# Interface variants of a minibinder against a bacterial response regulator

The target is a bacterial response regulator, or possibly a single domain of one, and the binder is a helical miniprotein of 87 residues.

Target sequence: MKARLLLIDDEEQFVEALSERLSMRDYDVTTSLTGEDAIEKITNYNFDVVILDVRLPGIEGPEILREIKSVKPLIEVIMLTGQGTVEMAIEGMKLGAFDFLMKPCETEDLTAKIDKAHDRKAEQEDRIRTAKISHSTSSPRSVLNDI

Starting design: MENLEKDPEFREEFERIFEKEKENFDNLLIYILALVYKKLQDEEALRRVLEAVKEYAEEIGEENLTPEALLKLISKTVQEYFKEKGQ

In silico complex, binder last:
């Protein structure tokens, strides 16, 4: 199944164009023009991969990234930036971003990173599910003893 | 220890970055450093690579960089760092 995407960027024409291109590739795309709207959507809906512009009015990208990971730790974040610096890229990676891309970028480069990020999220979900099964299996003796 | 120069996944991604960004050294540097950090998760290793690459590029000129020489420099820098760290 294709990833459920949230695209966060304040440039409306860019967001509309990129959303259309990703939707043509069968991704489920939701968009936000502000950090506040994005956090509200992340809180209320399920996404696999967030595409986050580092330059948003009012709230900087690393702060939004930190908040996303606080609310939904398994969401993978790809940072998209037009004026990136080494320091900003490193800070994003330290905060748990999956990867980043400089604008302008080819849609194929972005989709390749989206697919890898989605795979990593699925692997982490499987590890959590497997660990819960193993924990339950290792506890059946305590249940029997209580009887 | 893994040698980054002989890591096929790292080499493939490094060569793609170099081909796409060779005309813009600032972008090339940013993407390469992100790739190194993603692989190593070690900020001091990253700082050492940044310094080594900048010094090399200043010495020979950005336009004279080759993917083979740069990869070799990065791999050597990382190996020397981990030897100093006792790994």
């Amino acid at each position: 199944m294709k990833a459920r995407l949230l695209l966060i960027d304040d440039e409306e024409q860019f967001v509309e164009a990129l959303s259309e291109r990703l939707s043509m590739r069968d991704y489920d795309v939701t968009t936000s023009l502000t950090g506040e709207d994005a956090i509200e959507k992340i809180t209320n809906y399920n996404f696999d991969v967030v595409i986050l512009d580092v330059r948003l009015p009012g709230i900087e990208g690393p702060e939004i990234l930190r908040e996303i990971k606080s609310v939904k730790p398994l969401i993978e974040v790809i940072m998209l930036t037009g004026q990136g610096t080494v320091e900003m890229a490193i800070e994003g990676m330290k905060l748990g971003a999956f990867d980043f891309l400089m604008k302008p970028c080819e849609t194929e480069d972005l989709t390749a990173k989206i697919d890898k990020a989605h795979d990593r999220k699925a692997e982490q979900e499987d590890r959590i599910r497997t660990a819960k099964i193993s924990h339950s299996t290792s506890s059946p003796r305590s249940v029997l003893n209580d009887i | 220890m893994e040698n980054l120069e002989k890591d096929p996944e790292f080499r493939e991604e490094f060569e793609r970055i170099f081909e796409k960004e060779k005309e813009n050294f600032d972008n090339l540097l940013i993407y390469i450093l992100a790739l190194v950090y993603k692989k190593l998760q070690d900020e001091e290793a990253l700082r050492r690579v940044l310094e080594a690459v900048k010094e090399y590029a200043e010495e020979i000129g950005e336009e004279n960089l080759t993917p083979e020489a740069l990869l070799k420099l990065i791999s050597k820098t990382v190996q020397e760092y981990f030897k100093e760290k006792g790994q």

The site on the target comprises a helical face carrying Val86, Ala89, Ile90 and Met93, and an adjoining strand carrying Phe100 and Met102. These nonpolar side chains are accompanied by the charged Glu87, Lys94, Asp99, Asp109 and Lys113, and by loop residues including Gly84, Thr85 and Pro104. The starting binder lays its second helix across this surface, with further contacts from its first and third.

Each variant is built from, and compared with, the working design, meaning the best design up to that point. All structures and effects described here are computational predictions that have not been checked by experiment.

## Lys22Arg

Binder Lys22, in the first helix, has no persistent contact with the target. The model predicts essentially unaltered binding for Lys22Arg. Arginine finds no partner either, as is reasonable for a conservative exchange outside the interface, and lysine stays.

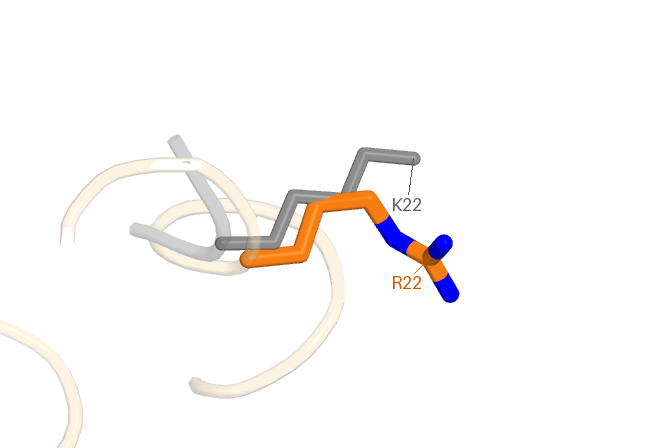
Lys22Arg, with no target residue near enough to draw; close-ups show the old side chain in gray, the new one in orange and target residues in blue. Only one of the repeated predictions is pictured each time, with dashes for its possible hydrogen bonds; only those that persist from model to model count as bonds in the text.

## Tyr31Ser

Binder Tyr31, in the second helix, lies against target Phe100, Leu101 and Met102 and hydrogen-bonds to the Met102 backbone. The Tyr31Ser variant is predicted to bind the target less well. It cannot be placed reliably on the site, perhaps because serine is too small and polar to cover this nonpolar stretch.

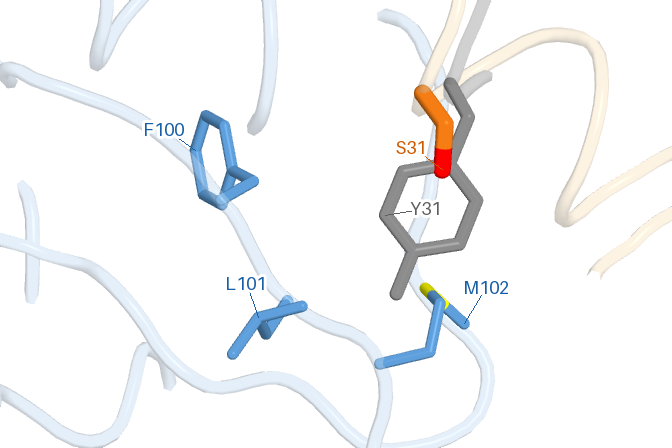
Tyr31Ser beside target Phe100, Leu101 and Met102.

## Lys20Arg + Tyr37Asn

Binder Lys20, in the first helix, forms a salt bridge with target Asp109, while Tyr37, in the second, rests on target Met93 and Lys94. The binder bearing Lys20Arg + Tyr37Asn underperforms the working design in the prediction, and its bound geometry is uncertain. Since arginine preserves the charge, loss of the aromatic ring is the likelier cause, although neither mutation is tested alone.

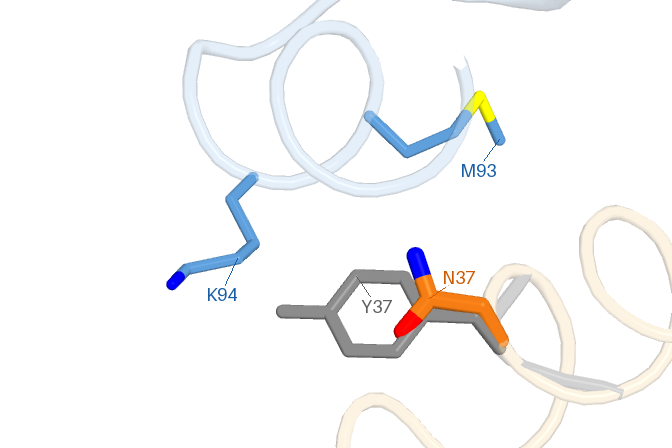
Tyr37Asn, superimposed on the earlier design's pose, with target Met93 and Lys94.

## Lys20Arg + Tyr31Arg

Here arginine replaces both the binder lysine paired with target Asp109 and the tyrosine lying along the target strand. Predicted affinity falls relative to the working design. No dependable complex emerges; a charge beside target Phe100 and Met102 would plausibly be costly to bury, but Lys20Arg may contribute.

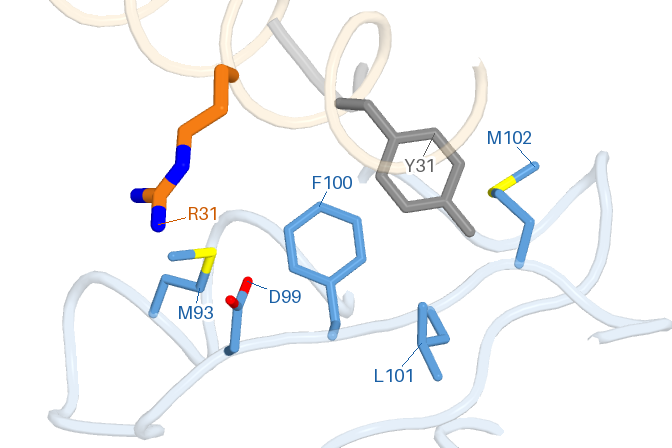
Tyr31Arg among target Met93, Asp99, Phe100, Leu101 and Met102.

## Lys38Leu + Glu43Ala

Binder Lys38, in the second helix, touches target Met93 and forms a salt bridge with Asp99; binder Glu43, in the third, forms one with target Lys94. In brief, binding is expected to be worse. The model does not settle on an arrangement for this variant. Removing both charge pairs is a reasonable explanation, though their separate worth is unknown.

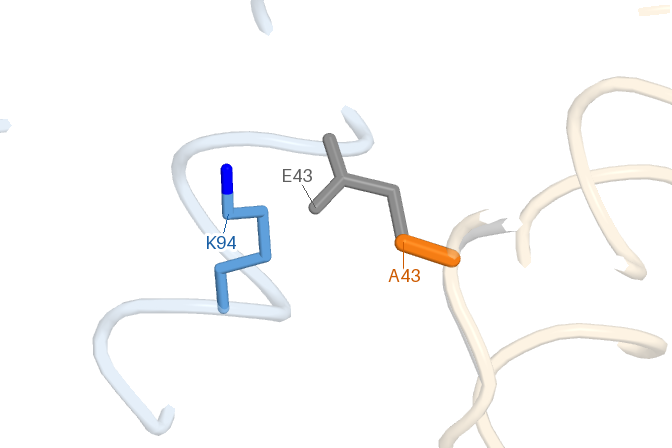
Glu43Ala, overlaid on the earlier design's pose, with target Lys94.

## Leu46Ala + Leu50Ile

In the binder's third helix, Leu46 contacts target Ile90, whereas Leu50 has no stable target partner. Computed binding strength for Leu46Ala + Leu50Ile is higher than for the working design, and both mutations are carried forward.

Ala46 gives up its contact, but Ile50 reaches target Val86. Binder Leu33 also gains target Ala89 and Ile90, and binder Glu43 gains Ile90. Redistributing bulk may let the binder settle more closely against the target helix.

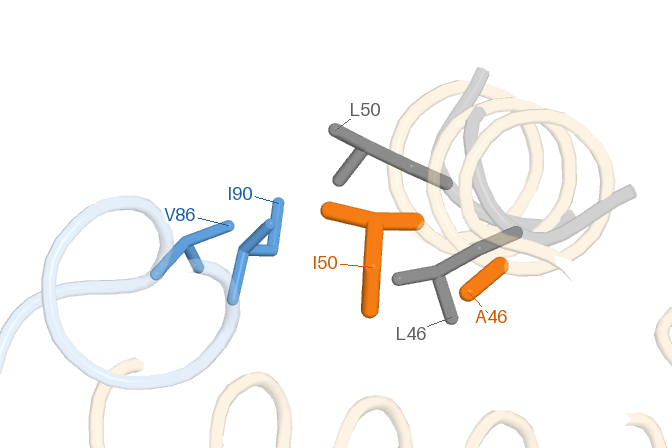
Leu46Ala + Leu50Ile with target Val86 and Ile90.

## Leu33Arg + Arg47Ile

Binder Leu33, in the second helix, now meets target Val86, Ala89 and Ile90. Binder Arg47, in the third, touches Ile90 and forms a salt bridge with target Glu87. The model predicts severely impaired binding for Leu33Arg + Arg47Ile and yields no trustworthy placement. The pair brings a charge to a nonpolar patch and removes one that had a partner, and either could be damaging.

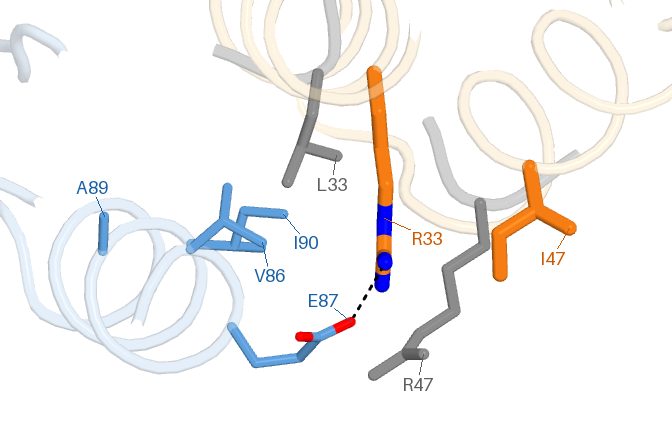
Leu33Arg + Arg47Ile with target Val86, Glu87, Ala89 and Ile90.

## Tyr31Phe + Tyr37Phe

These mutations remove the hydroxyls from binder Tyr31, which contacts target Leu101 and Met102, and Tyr37, which contacts target Met93 and Lys94. The result is a variant predicted to bind worse.

Phe31 keeps Met102 but loses Leu101 and the backbone hydrogen bond, while Phe37 retains both partners. Elsewhere, binder Ala34 gains target Phe100 and binder Ile50 loses target Val86. The local losses point toward position 31 without establishing it as the cause.

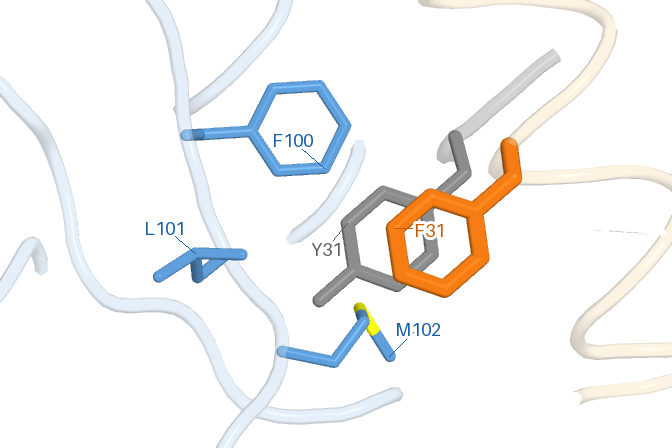
Tyr31Phe beside target Phe100, Leu101 and Met102.

## Leu33Phe + Arg47Met

An aromatic ring replaces the binder leucine facing target Val86, Ala89 and Ile90, and methionine replaces the arginine paired with target Glu87. The binder bearing both is predicted to underperform the working design. Its contacts cannot be assigned with confidence, but crowding at position 33 and the missing salt bridge are both plausible causes.

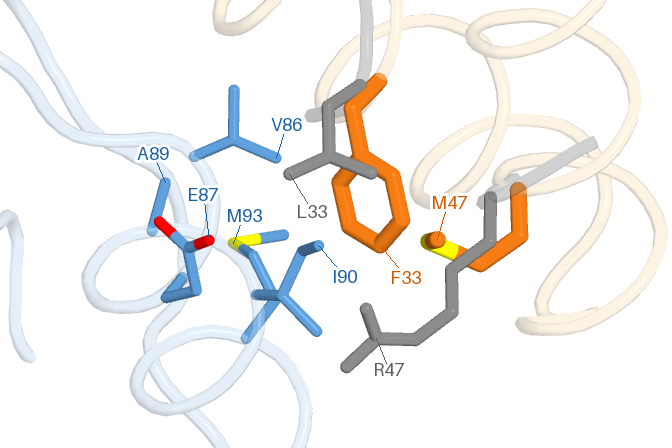
Leu33Phe + Arg47Met with target Val86, Glu87, Ala89, Ile90 and Met93.

## Tyr31Val

Binder Tyr31 still lies against target Leu101 and Met102, hydrogen-bonded to the latter's backbone. For the Tyr31Val variant, predicted affinity rises, and the mutation joins the working design.

Val31 only grazes target Phe100 and Met102, so its own contacts hardly explain the gain. Binder Lys20, however, trades its salt bridge with target Asp109 for hydrogen bonds to the backbone of Met102 and Pro104, and binder Glu21 reaches Met102. A compact side chain may admit the first helix to this region, with valine preserving a nonpolar character that serine lacks.

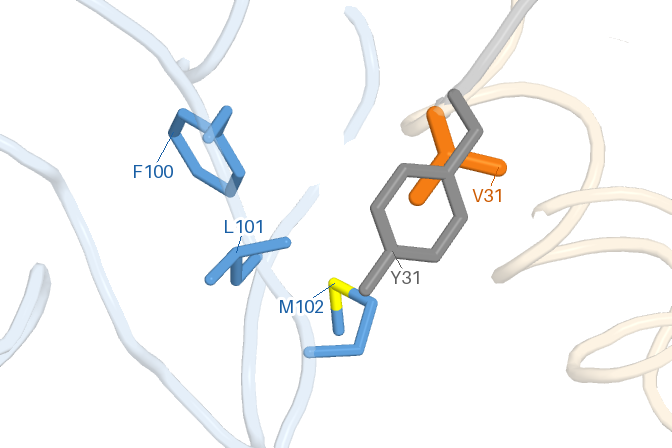
Tyr31Val beside target Phe100, Leu101 and Met102.

## Arg16His + Leu33Ala

Binder Arg16, in the first helix, makes marginal contact with target Asp109, and Leu33 now rests on target Ala89 and Ile90. Put briefly, much better binding is predicted, and both mutations are retained.

His16 hydrogen-bonds to Asp109, and Ala33 keeps Ile90. Binder Ala34 and Lys38 gain contact with target Met93, while binder Glu21 largely withdraws from target Met102. The gain could reflect the new hydrogen bond, closer seating of the second helix, or both.

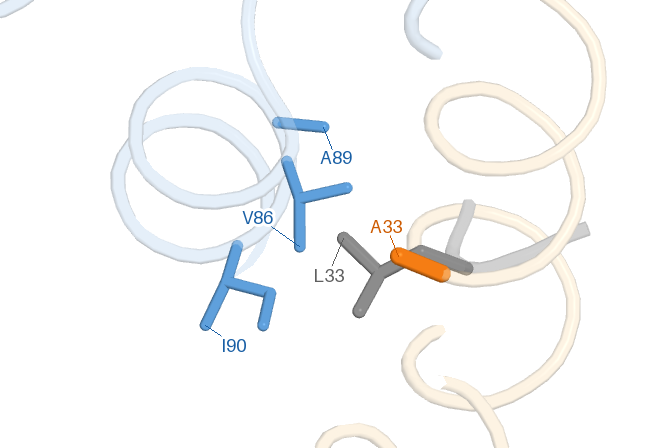
Leu33Ala facing target Val86, Ala89 and Ile90.

## Ile30Ala

Binder Ile30, in the second helix, spans target Gly84, Thr85, Val86, Phe100 and Met102. Model output for Ile30Ala indicates roughly unaltered binding, so isoleucine remains. Alanine keeps only Thr85 and Phe100, but binder Glu21, Ala34 and Lys38 gain packing against target Met102, Phe100 and Asp99, respectively. These adjustments may offset the loss: a residue with broad contacts need not be indispensable.

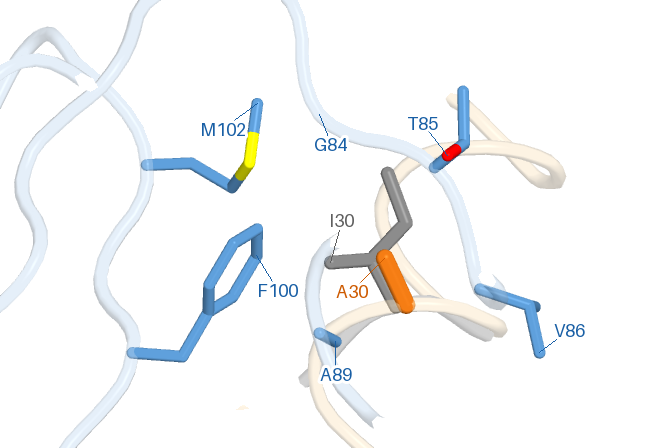
Ile30Ala among target Gly84, Thr85, Val86, Ala89, Phe100 and Met102.

## Lys20Tyr + Val31Tyr

Binder Lys20 hydrogen-bonds to the target backbone at Met102 and Pro104, and Val31 lightly brushes target Phe100 and Met102. With tyrosine at both positions, the variant is expected to bind worse.

Tyr31 recovers its bond to Met102, but Tyr20 bonds only to Pro104, and binder Ala34 loses target Met93. The rings may obstruct the fit that lysine and valine allow, consistent with the earlier preference for valine over tyrosine.

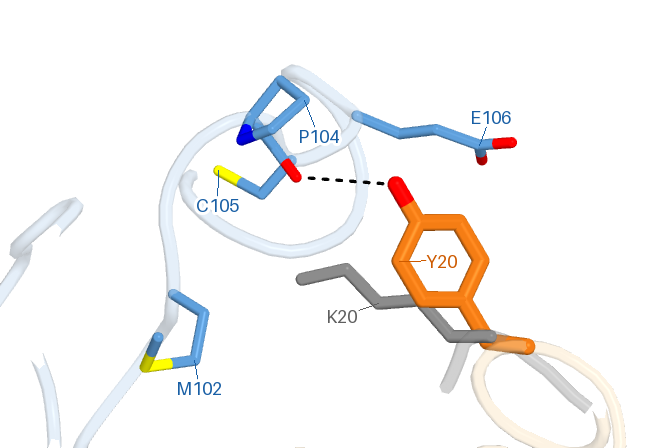
Lys20Tyr near target Met102, Pro104, Cys105 and Glu106.

## Asn27Met + Tyr37Gln

In the binder's second helix, Asn27 touches target Met102 and Tyr37 covers target Met93 and Lys94. The binder bearing Asn27Met + Tyr37Gln falls far short of the working design in the prediction.

Both new residues keep those partners, Gln37 adds target Ile90, and binder Gln41 bonds to the Met93 backbone. Among other shifts, binder Ile30 loses target Met102 and binder Glu43 loses Ile90. The contacts do not readily explain so large a decline, though glutamine may substitute poorly for a broad aromatic surface.

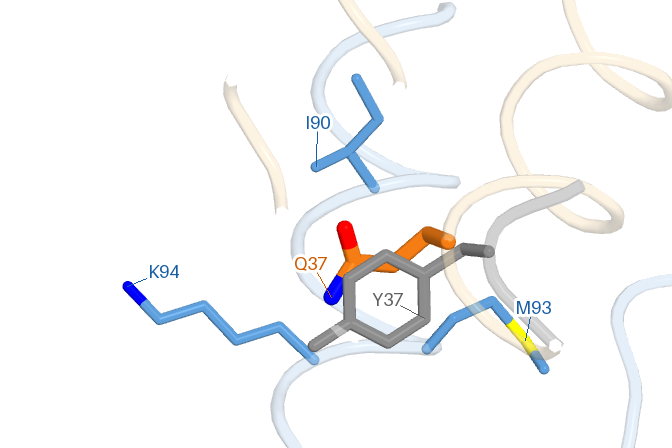
Tyr37Gln with target Ile90, Met93 and Lys94.

## Ala34Thr

Binder Ala34, in the second helix, sits against target Met93. For the Ala34Thr variant, computed affinity stays about level, and alanine is kept. Threonine touches target Phe100 as well as Met93, so there appears to be room for it, but the cost of burying a hydroxyl may cancel the added packing.

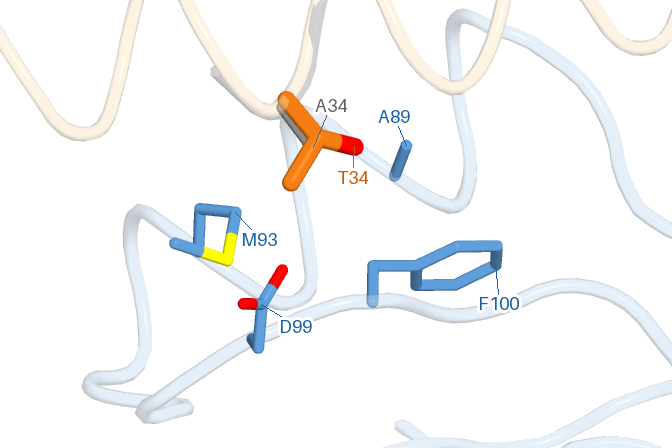
Ala34Thr among target Ala89, Met93, Asp99 and Phe100.

## Glu21Trp + Glu43Leu

Binder Glu21 scarcely reaches target Met102, whereas Glu43 contacts target Ile90 and forms a salt bridge with Lys94. In short, far worse binding is predicted.

Trp21 lies against target Met102 and Lys103, and Leu43 keeps only Ile90. Binder Lys20 loses its bond to target Met102, Ala34 its contact with target Met93, and Arg47 its salt bridge with target Glu87. The added nonpolar surface apparently cannot repay these losses, which cannot be assigned to either mutation alone.

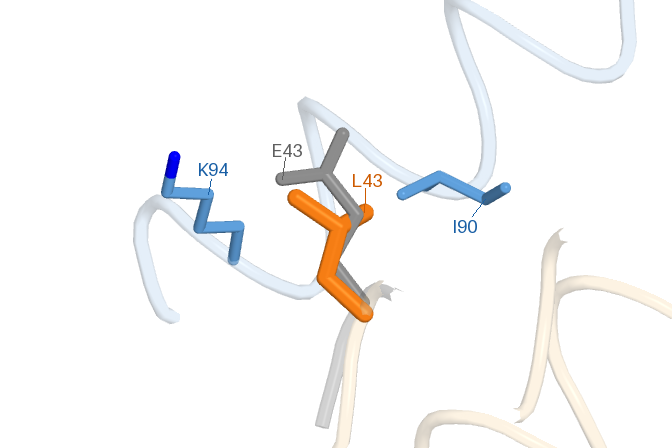
Glu43Leu with target Ile90 and Lys94.

## Ala33Thr

Binder Ala33 contacts target Ile90. Modelled binding strength for Ala33Thr seems level with the working design, which stays unchanged. Threonine extends to target Val86 and Ala89, and binder Lys38 gains packing with target Asp99, while binder Glu43 loses packing with target Lys94. The position appears to tolerate a modest increase in size without benefiting from it.

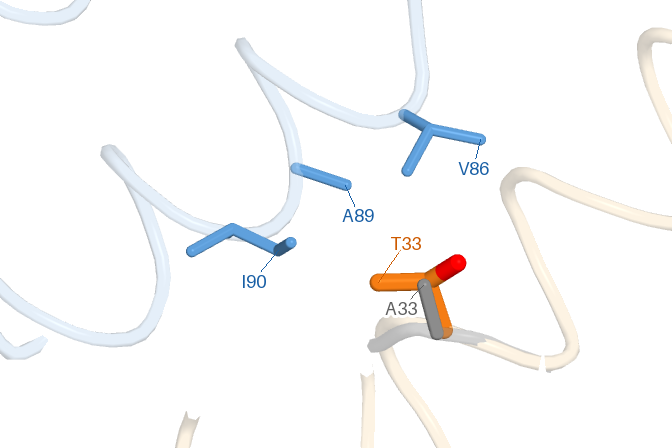
Ala33Thr facing target Val86, Ala89 and Ile90.

## Tyr37Glu + Arg47Met

Binder Tyr37 lies over target Met93 and Lys94, and Arg47 engages target Glu87 and Ile90. The model predicts greatly impaired binding for Tyr37Glu + Arg47Met, with no well-defined complex. Losing an aromatic surface and a salt bridge together probably weakens the hold on the target helix, in keeping with the other variants at these positions.

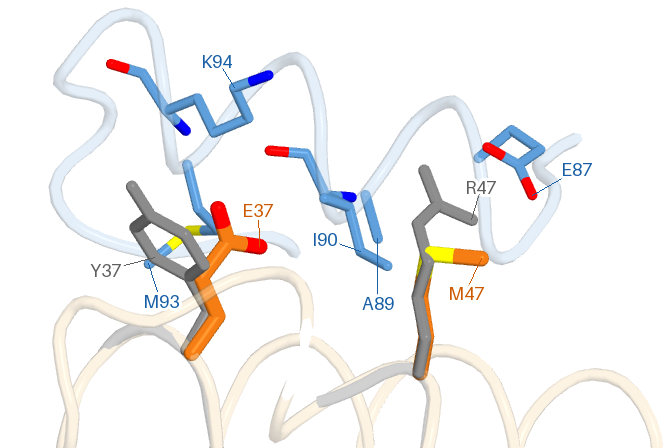
Tyr37Glu + Arg47Met, superimposed on the earlier design's pose, with target Glu87, Ala89, Ile90, Met93 and Lys94.

## The final design

The best design overall carries Arg16His + Tyr31Val + Leu33Ala + Leu46Ala + Leu50Ile. It is predicted to bind far better than the starting design, and its interface is modelled with confidence.

Final sequence: MENLEKDPEFREEFEHIFEKEKENFDNLLIVIAALVYKKLQDEEAARRVIEAVKEYAEEIGEENLTPEALLKLISKTVQEYFKEKGQ

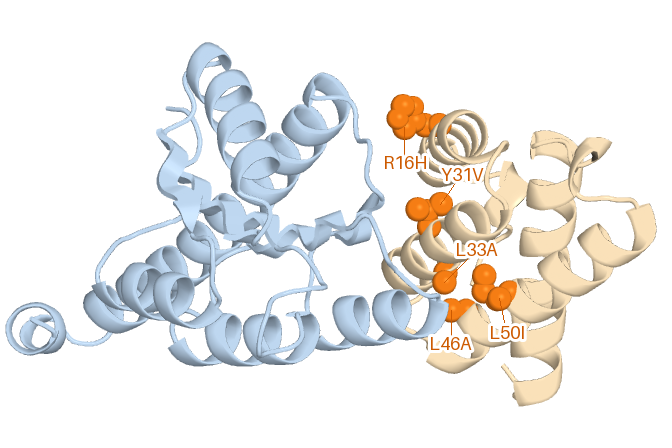
The final complex, with the target in pale blue, the binder in pale orange and side chains that differ from the start as orange spheres.

## What the target asks of a binder

The predictions favor a nonpolar core in which binder positions 30, 33, 34, 37 and 50 cover target Val86, Ile90, Met93, Phe100 and Met102. Compact side chains suit much of this surface: alanine or threonine at 33 and 34, isoleucine or alanine at 30, and alanine at 46 combined with isoleucine at 50. Valine at 31 is the only improvement traced to a single mutation. Position 37 appears best left as tyrosine, although it is only ever changed alongside another residue.

Around this core, the favored design pairs binder His16 with target Asp109 and binder Lys20 with the target backbone at Met102 and Pro104. Binder Lys38, Glu43 and Arg47 form salt bridges with target Asp99, Lys94 and Glu87, respectively.

The predictions argue against serine at 31 and, on the less direct evidence of paired mutations, against bulky or charged residues at 31 and 33 and against replacing the salt-bridging residues at 38, 43 and 47 with nonpolar ones. They favor a close fit that preserves these polar pairs over simply adding contact surface.